# Side-chain swaps in a nanobody against an L7ae-like protein

The target is the 50S ribosomal protein L7ae-like protein from Eubacteriaceae.

Target sequence: MLKSFDANTIVVGTRQTVKMIKKDKVSRVYIAKDCDEPIQQRIANLCEEHGIEIEQVDTMEELGEAAGIERKTAAVAKLK

Starting nanobody, numbered sequentially: QVQLVESGGGSVQAGGSLRLSCAASGNTSILRVMGWFRQGPGKEREGVASILIRLNMTYYTDSVKGRFTISQDNAKNTIYLQMNSLKPEDTAMYFCAGLKKIVQGWYRPEYYDYWGRGTQVTVSS

Computed backbone of the complex, before any changes:
Amino acid sequence: MLKSFDANTIVVGTRQTVKMIKKDKVSRVYIAKDCDEPIQQRIANLCEEHGIEIEQVDTMEELGEAAGIERKTAAVAKLK
Amino acid sequence: QVQLVESGGGSVQAGGSLRLSCAASGNTSILRVMGWFRQGPGKEREGVASILIRLNMTYYTDSVKGRFTISQDNAKNTIYLQMNSLKPEDTAMYFCAGLKKIVQGWYRPEYYDYWGRGTQVTVSS
Repeated sequence: MLKSFDANTIVVGTRQTVKMIKKDKVSRVYIAKDCDEPIQQRIANLCEEHGIEIEQVDTMEELGEAAGIERKTAAVAKLK
Repeated sequence: QVQLVESGGGSVQAGGSLRLSCAASGNTSILRVMGWFRQGPGKEREGVASILIRLNMTYYTDSVKGRFTISQDNAKNTIYLQMNSLKPEDTAMYFCAGLKKIVQGWYRPEYYDYWGRGTQVTVSS
């Protein structure tokens, strides 16, 4: 089971994750196994291109709970 | 040029386990994705599991989640499929496949560049 993140160390959501990867501000990405396949492909390609470690979590619900939000999310980025 | 060779198939009773191996040889550094497909009697080839080699991300078709685990040993250029809690409907020829780029549709056999010859898995009730 994924433990909760420190809210001050992350950004939440696909859009914010992509934005921060492109700014070279991300140290690790977490992605939900049950999110849409195009989202998984986009995030995987970016992580490979930028040399960022990526970790899969089981569900968007679990990832959302770990990120401290009241709804599911496909991705969370841990900031440098 | 990449060659893929599967091993580990066989016959087992329902509820049993098998572990498949797929050794890659040749210019293996070009592979981004490797995966397992299967084709049962009278059925089309379907995706079972895949792994993004450099990222170690894994994907599974719904019918095998919780029962099958794909993994890799990079030192041996080999991927594995650990199959637990096997059911008669898992009976199929299992194929190893390799893909040079990360694309949407890991489960689509038409996207894969390289194929092994397959190994038979038979699960009796």

All structures and changes in binding described here are computer predictions, not laboratory measurements.

## 1. Q to I at position 104

The first step swaps Q to I at position 104, in the binder's CDR3. The glutamine rests against target E37 and P38 and makes a backbone hydrogen bond to Q41.

Computed binding goes up, and the variant becomes the parent sequence, the running best on which the next swap is made. Isoleucine keeps the backbone bond and lies against target E37, Q40 and Q41, although binder G105 loses its bond to E37. A nonpolar side chain may suit the carbon stems of these polar residues.

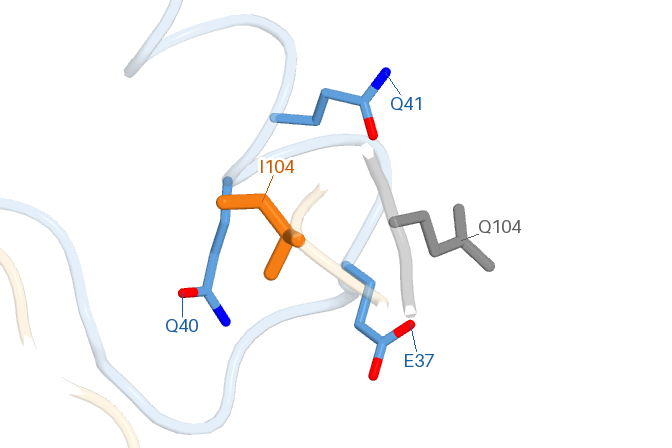
Q to I at position 104, with the old side chain gray, the new one orange, and target E37, Q40 and Q41 blue. Only one of the repeated predictions is pictured each time, with dashes for its possible hydrogen bonds; the text counts only contacts that most of the models share.

## 2. R to F at position 54

In CDR2, an arginine leaning on target E48 is replaced: R to F at position 54.

Computed binding goes down, so the arginine stays. The ring only grazes E48, and this acidic patch probably prefers a positive partner.

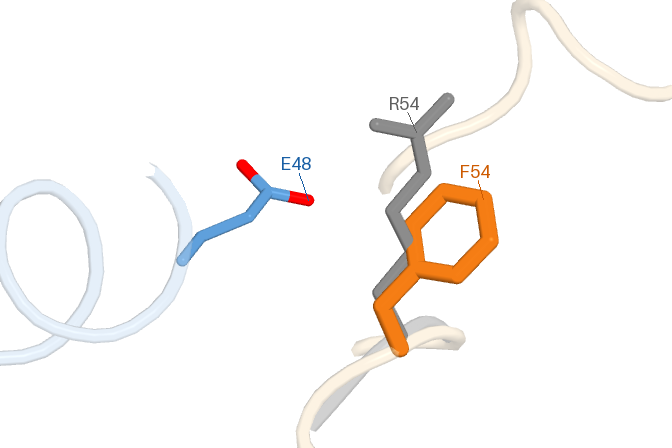
R to F at position 54, beside target E48.

## 3. M to H at position 57

This step swaps M to H at position 57, where the CDR2 methionine lies against target strand residues I54 and Q56.

The result is a steep fall in computed binding, and methionine is retained. The variant cannot be placed reliably, so its contacts are unknown. A rigid, polar ring may fit poorly where a flexible, nonpolar chain sat.

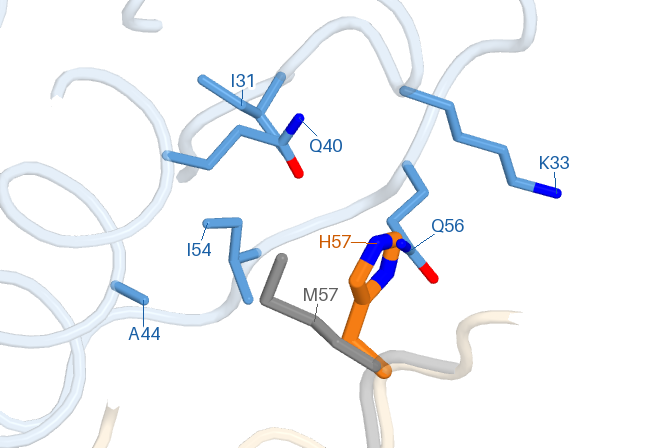
M to H at position 57, overlaid on the parent pose near target I54 and Q56.

## 4. L to R at position 52

The swap is L to R at position 52, a CDR2 site where leucine just reaches target A44.

Computed binding rises, and R52 joins the parent sequence. The arginine covers A44, hydrogen-bonds to Q41 and N45, and forms a salt bridge with E48, all on a target helix. Its length and charged tip plausibly engage groups that leucine cannot. Neighbouring contacts also shift: binder R54 gains a salt bridge to E48, and binder Y59 moves its hydrogen bond from Q40 to Q41.

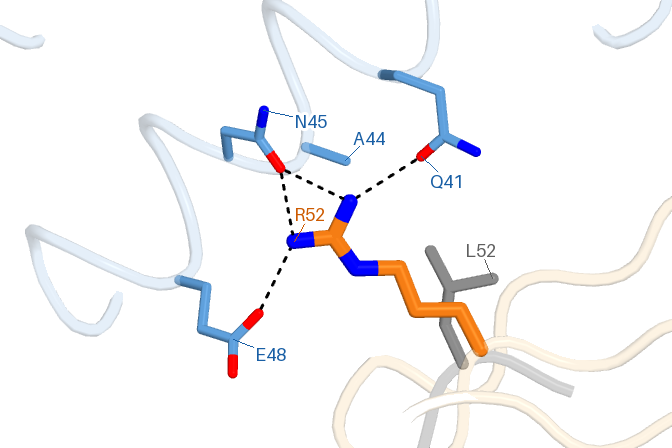
L to R at position 52, with target Q41, A44, N45 and E48.

## 5. G to Q at position 105

Next comes G to Q at position 105 in CDR3. In the current parent, this glycine again has a backbone hydrogen bond to target E37.

Computed binding drops sharply, and the swap is discarded. The nanobody adopts a different pose, with the glutamine bonding to the backbone of target K33. The earlier arrangement may need glycine's small size or flexibility.

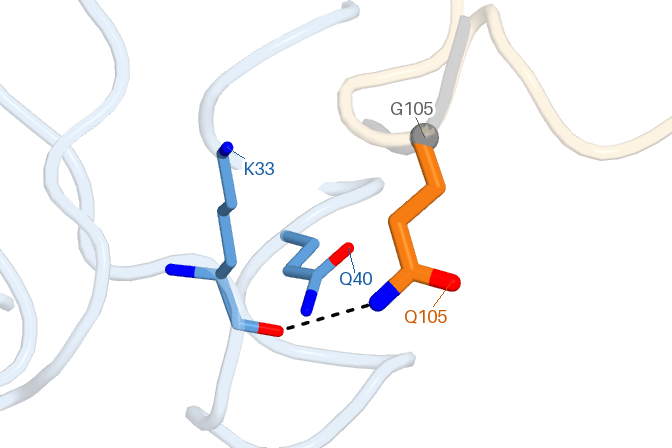
G to Q at position 105, in the variant's pose, with target K33 and Q40.

## 6. R to L at positions 52 and 108

This step combines R to L at position 52 with R to L at position 108. Binder R52 engages target Q41, A44, N45 and E48, whereas R108, in CDR3, has no lasting target contact.

The pair sends computed binding far down, and neither swap is kept. L52 only skims A44, and L108 finds no stable partner. Losing R52's bonds is the likelier cause, though this step cannot separate the two.

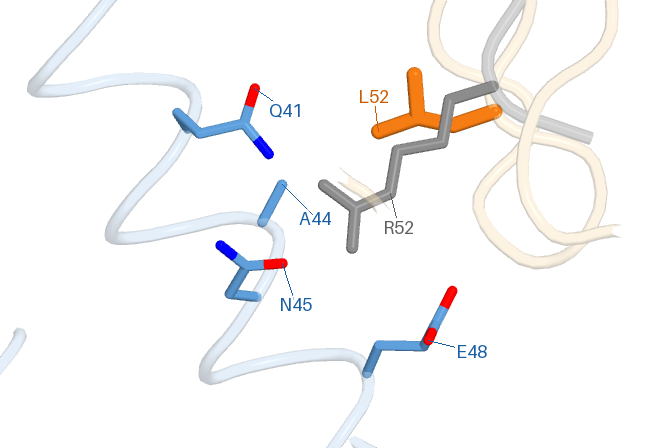
R to L at position 52, facing target Q41, A44, N45 and E48.

## 7. I to S at position 102

The swap of I to S at position 102 alters a CDR3 residue in faint contact with target Q41 and N45.

Computed binding goes down, leaving the parent sequence unchanged. Serine is similarly peripheral, brushing target N45 and E48, so the contacts do not explain the loss.

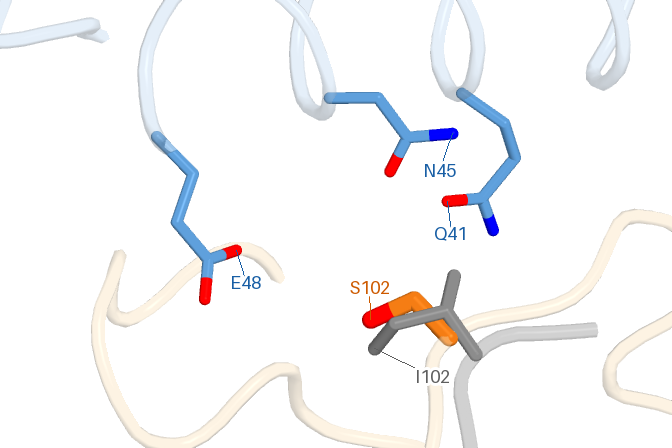
I to S at position 102, near target Q41, N45 and E48.

## 8. Y to F at position 59

Swapping Y to F at position 59 removes a hydroxyl from CDR2. The tyrosine sits against target E37 and Q40 and hydrogen-bonds to Q41.

With phenylalanine, computed binding goes up, and the swap is carried forward. The ring contacts the same residues without the hydrogen bond. Ring packing seems to be what matters, and the hydroxyl may not repay the cost of shedding its water.

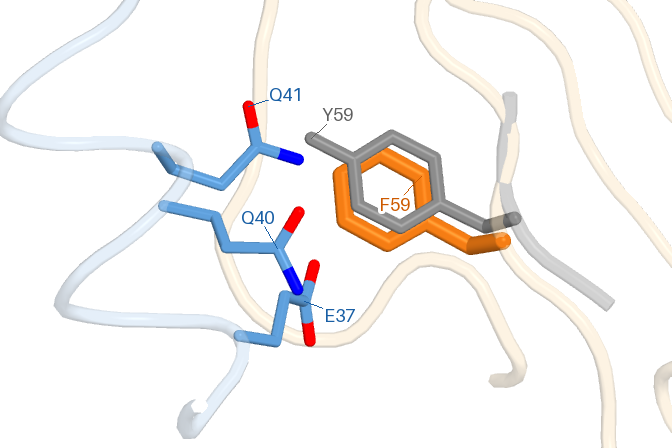
Y to F at position 59, with target E37, Q40 and Q41.

## 9. V to K at position 103

Here the swap is V to K at position 103, where the CDR3 valine lightly brushes target E37 and Q41.

Computed binding holds about level, and the parent sequence keeps valine. Lysine makes the same marginal contacts, suggesting that this side chain contributes little.

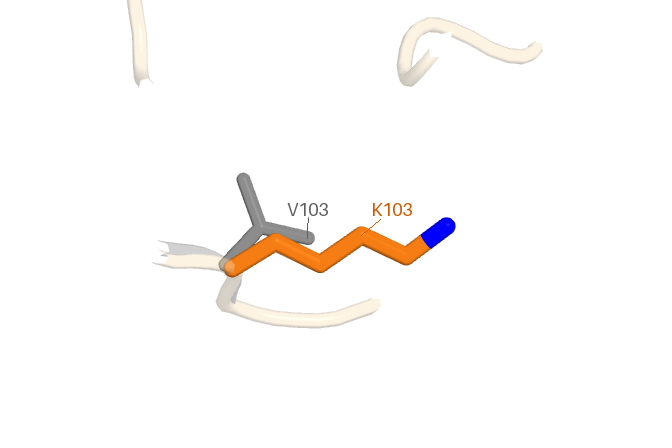
V to K at position 103, with no target residue near enough to draw.

## 10. R to E at position 54 and F to R at position 59

CDR2 receives R to E at position 54 and F to R at position 59. The old arginine pairs with target E48, and the ring rests on target E37, Q40 and Q41.

A large fall in computed binding follows, and both swaps are dropped. No dependable pose emerges. Glutamate may be repelled by E48, and arginine may replace the ring poorly, but their shares are unknown.

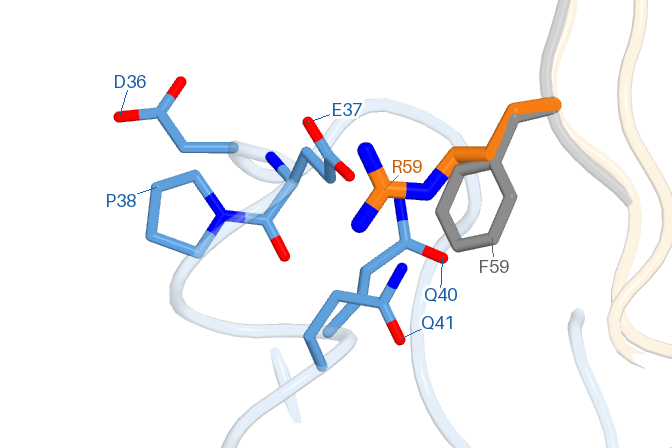
F to R at position 59, overlaid on the parent pose near target E37, Q40 and Q41.

## 11. R to L at position 52

R to L at position 52 is now made alone, removing the arginine that spans target Q41, A44, N45 and E48.

Computed binding goes down steeply, so R52 remains. Leucine scarcely reaches A44, binder R54 loses its salt bridge, and binder G105 and W106 lose their backbone bonds to target E37. R52 thus appears to steady the wider interface as well as making its own bonds.

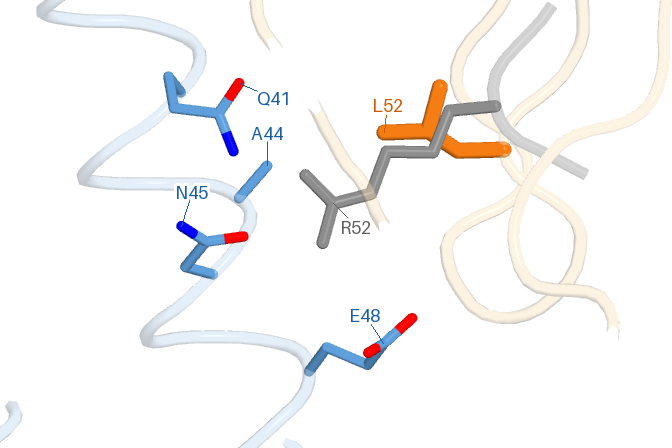
R to L at position 52, beside target Q41, A44, N45 and E48.

## 12. L to F at position 55 and V to K at position 103

This step pairs L to F at position 55 with V to K at position 103. The CDR2 leucine nestles against target A44, E48 and I54, while the valine grazes E37 and Q41.

Together they raise computed binding, and both enter the parent sequence. F55 adds target C47 to the leucine's contacts, while K103 stays marginal. Binder R54 switches its salt bridge from target E48 to E53, and binder R32 loses its bridge to E48. Since K103 alone changes little, the gain probably comes from the larger ring filling a mostly nonpolar patch between helix and strand.

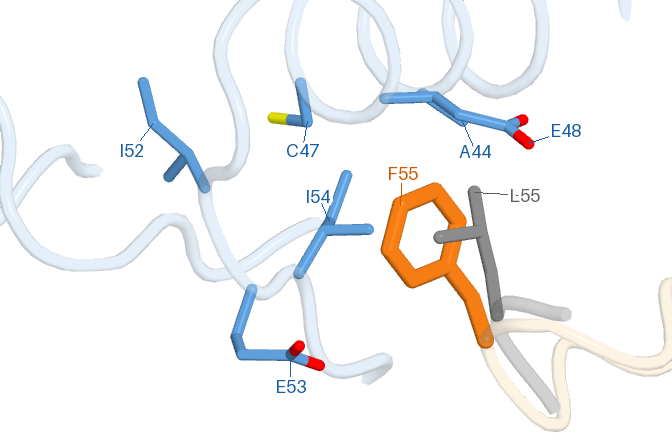
L to F at position 55, among target A44, C47, E48 and I54.

## 13. F to M at position 59

The swap of F to M at position 59 replaces the ring lying across target E37, Q40 and Q41.

Computed binding plunges, and phenylalanine stays. No trustworthy pose is found, but the result suggests that this site needs a flat aromatic face, beyond mere hydrophobicity.

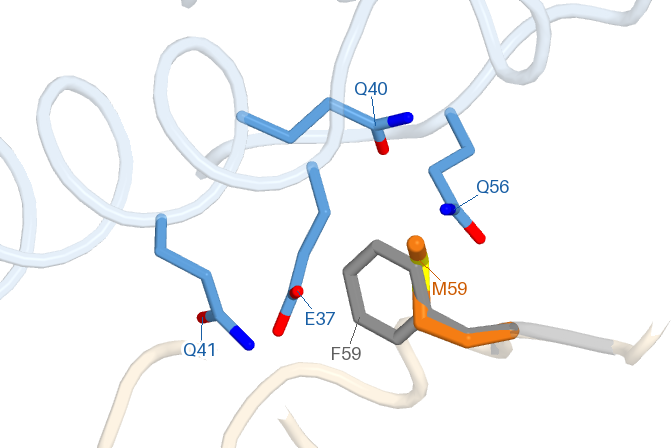
F to M at position 59, overlaid on the parent pose near target E37, Q40 and Q41.

## 14. F to R at position 55

With F to R at position 55, a charged chain replaces the ring that meets target A44, C47, E48 and I54.

This takes computed binding far down, and F55 is retained. The variant has no reliable placement. Despite the nearby glutamates, burying a charge on this patch is probably costly.

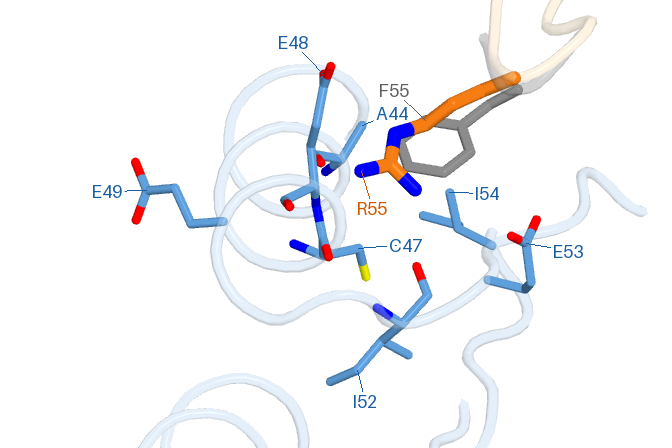
F to R at position 55, overlaid on the parent pose near target A44, C47, E48 and I54.

## 15. R to H at position 54 and W to H at position 106

The swaps are R to H at position 54 and W to H at position 106. The arginine pairs with target E53, while the CDR3 tryptophan leans on target E37 and makes a backbone bond to it.

Computed binding falls a long way, and neither is adopted. H54 hardly meets E53, H106 contacts target P38 instead of E37, and binder I104 loses contact with P38 and Q41. Either swap, or both, could be responsible.

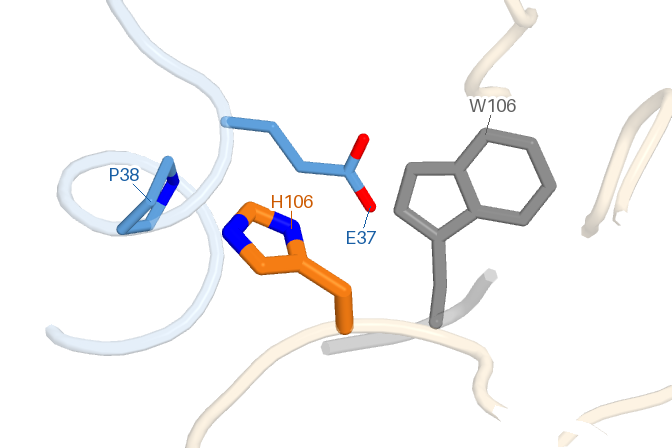
W to H at position 106, in the variant's pose, with target E37 and P38.

## 16. I to V at position 104

I to V at position 104 shortens a side chain that now rests on target P38, Q41 and R42.

There is no clear change in computed binding, so isoleucine stays. Valine keeps P38 and Q41, suggesting that the R42 contact is dispensable.

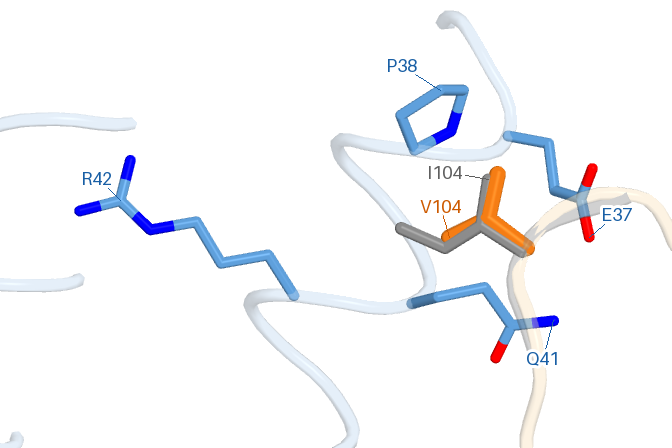
I to V at position 104, with target E37, P38, Q41 and R42.

## 17. Y to K at position 107

In CDR3, Y to K at position 107 replaces a tyrosine in glancing contact with target E37.

Computed binding stays much the same, and the parent sequence stands. Lysine has no consistent target contact, as fits a position at the interface's edge.

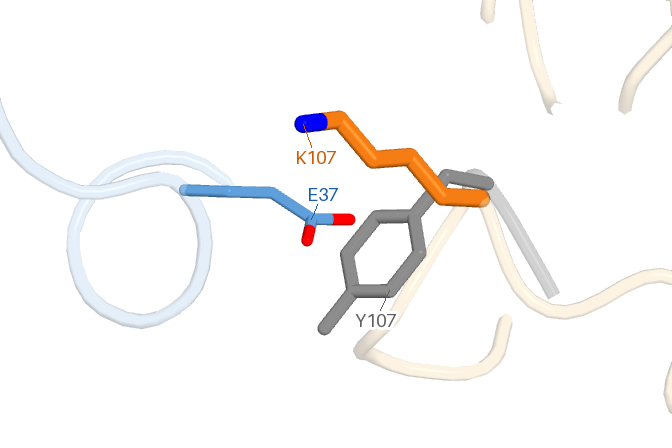
Y to K at position 107, near target E37.

## What the predictions favor

The best design comes from step 12, with computed binding far above the start. It carries R52, F55, F59, K103 and I104.

Final sequence: QVQLVESGGGSVQAGGSLRLSCAASGNTSILRVMGWFRQGPGKEREGVASIRIRFNMTFYTDSVKGRFTISQDNAKNTIYLQMNSLKPEDTAMYFCAGLKKIKIGWYRPEYYDYWGRGTQVTVSS

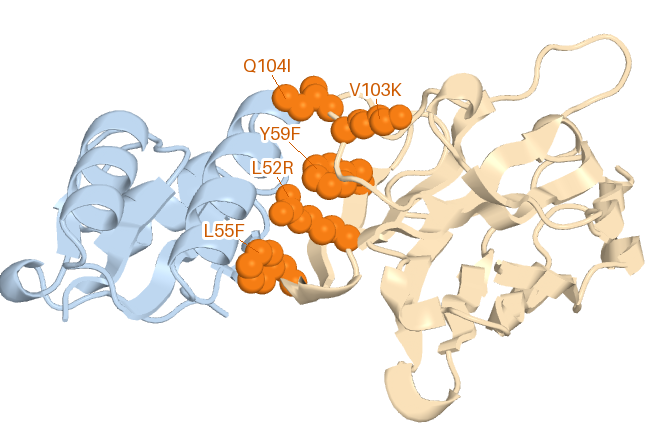
The final complex, with the target pale blue, the binder pale orange and the changed side chains as orange spheres.

The predictions favor a binder that grips the target's helical surface from E37 to E48 with CDR2 and CDR3. In CDR2, they favor arginine at 52 for its polar network, phenylalanine at 55 and 59 for packing, methionine over histidine at 57, and arginine at 54 near target E48 and E53. In CDR3, they favor a branched nonpolar residue at 104, isoleucine over serine at 102, and keeping G105 and W106 with their backbone bonds to target E37, although W106 is never tested alone. Binder positions 103 and 107 tolerate lysine.

The swaps to avoid, on these predictions, are those that return 52 to leucine, remove the positive charge at 54, put arginine at 55, give up the ring at 59 or add bulk at 105.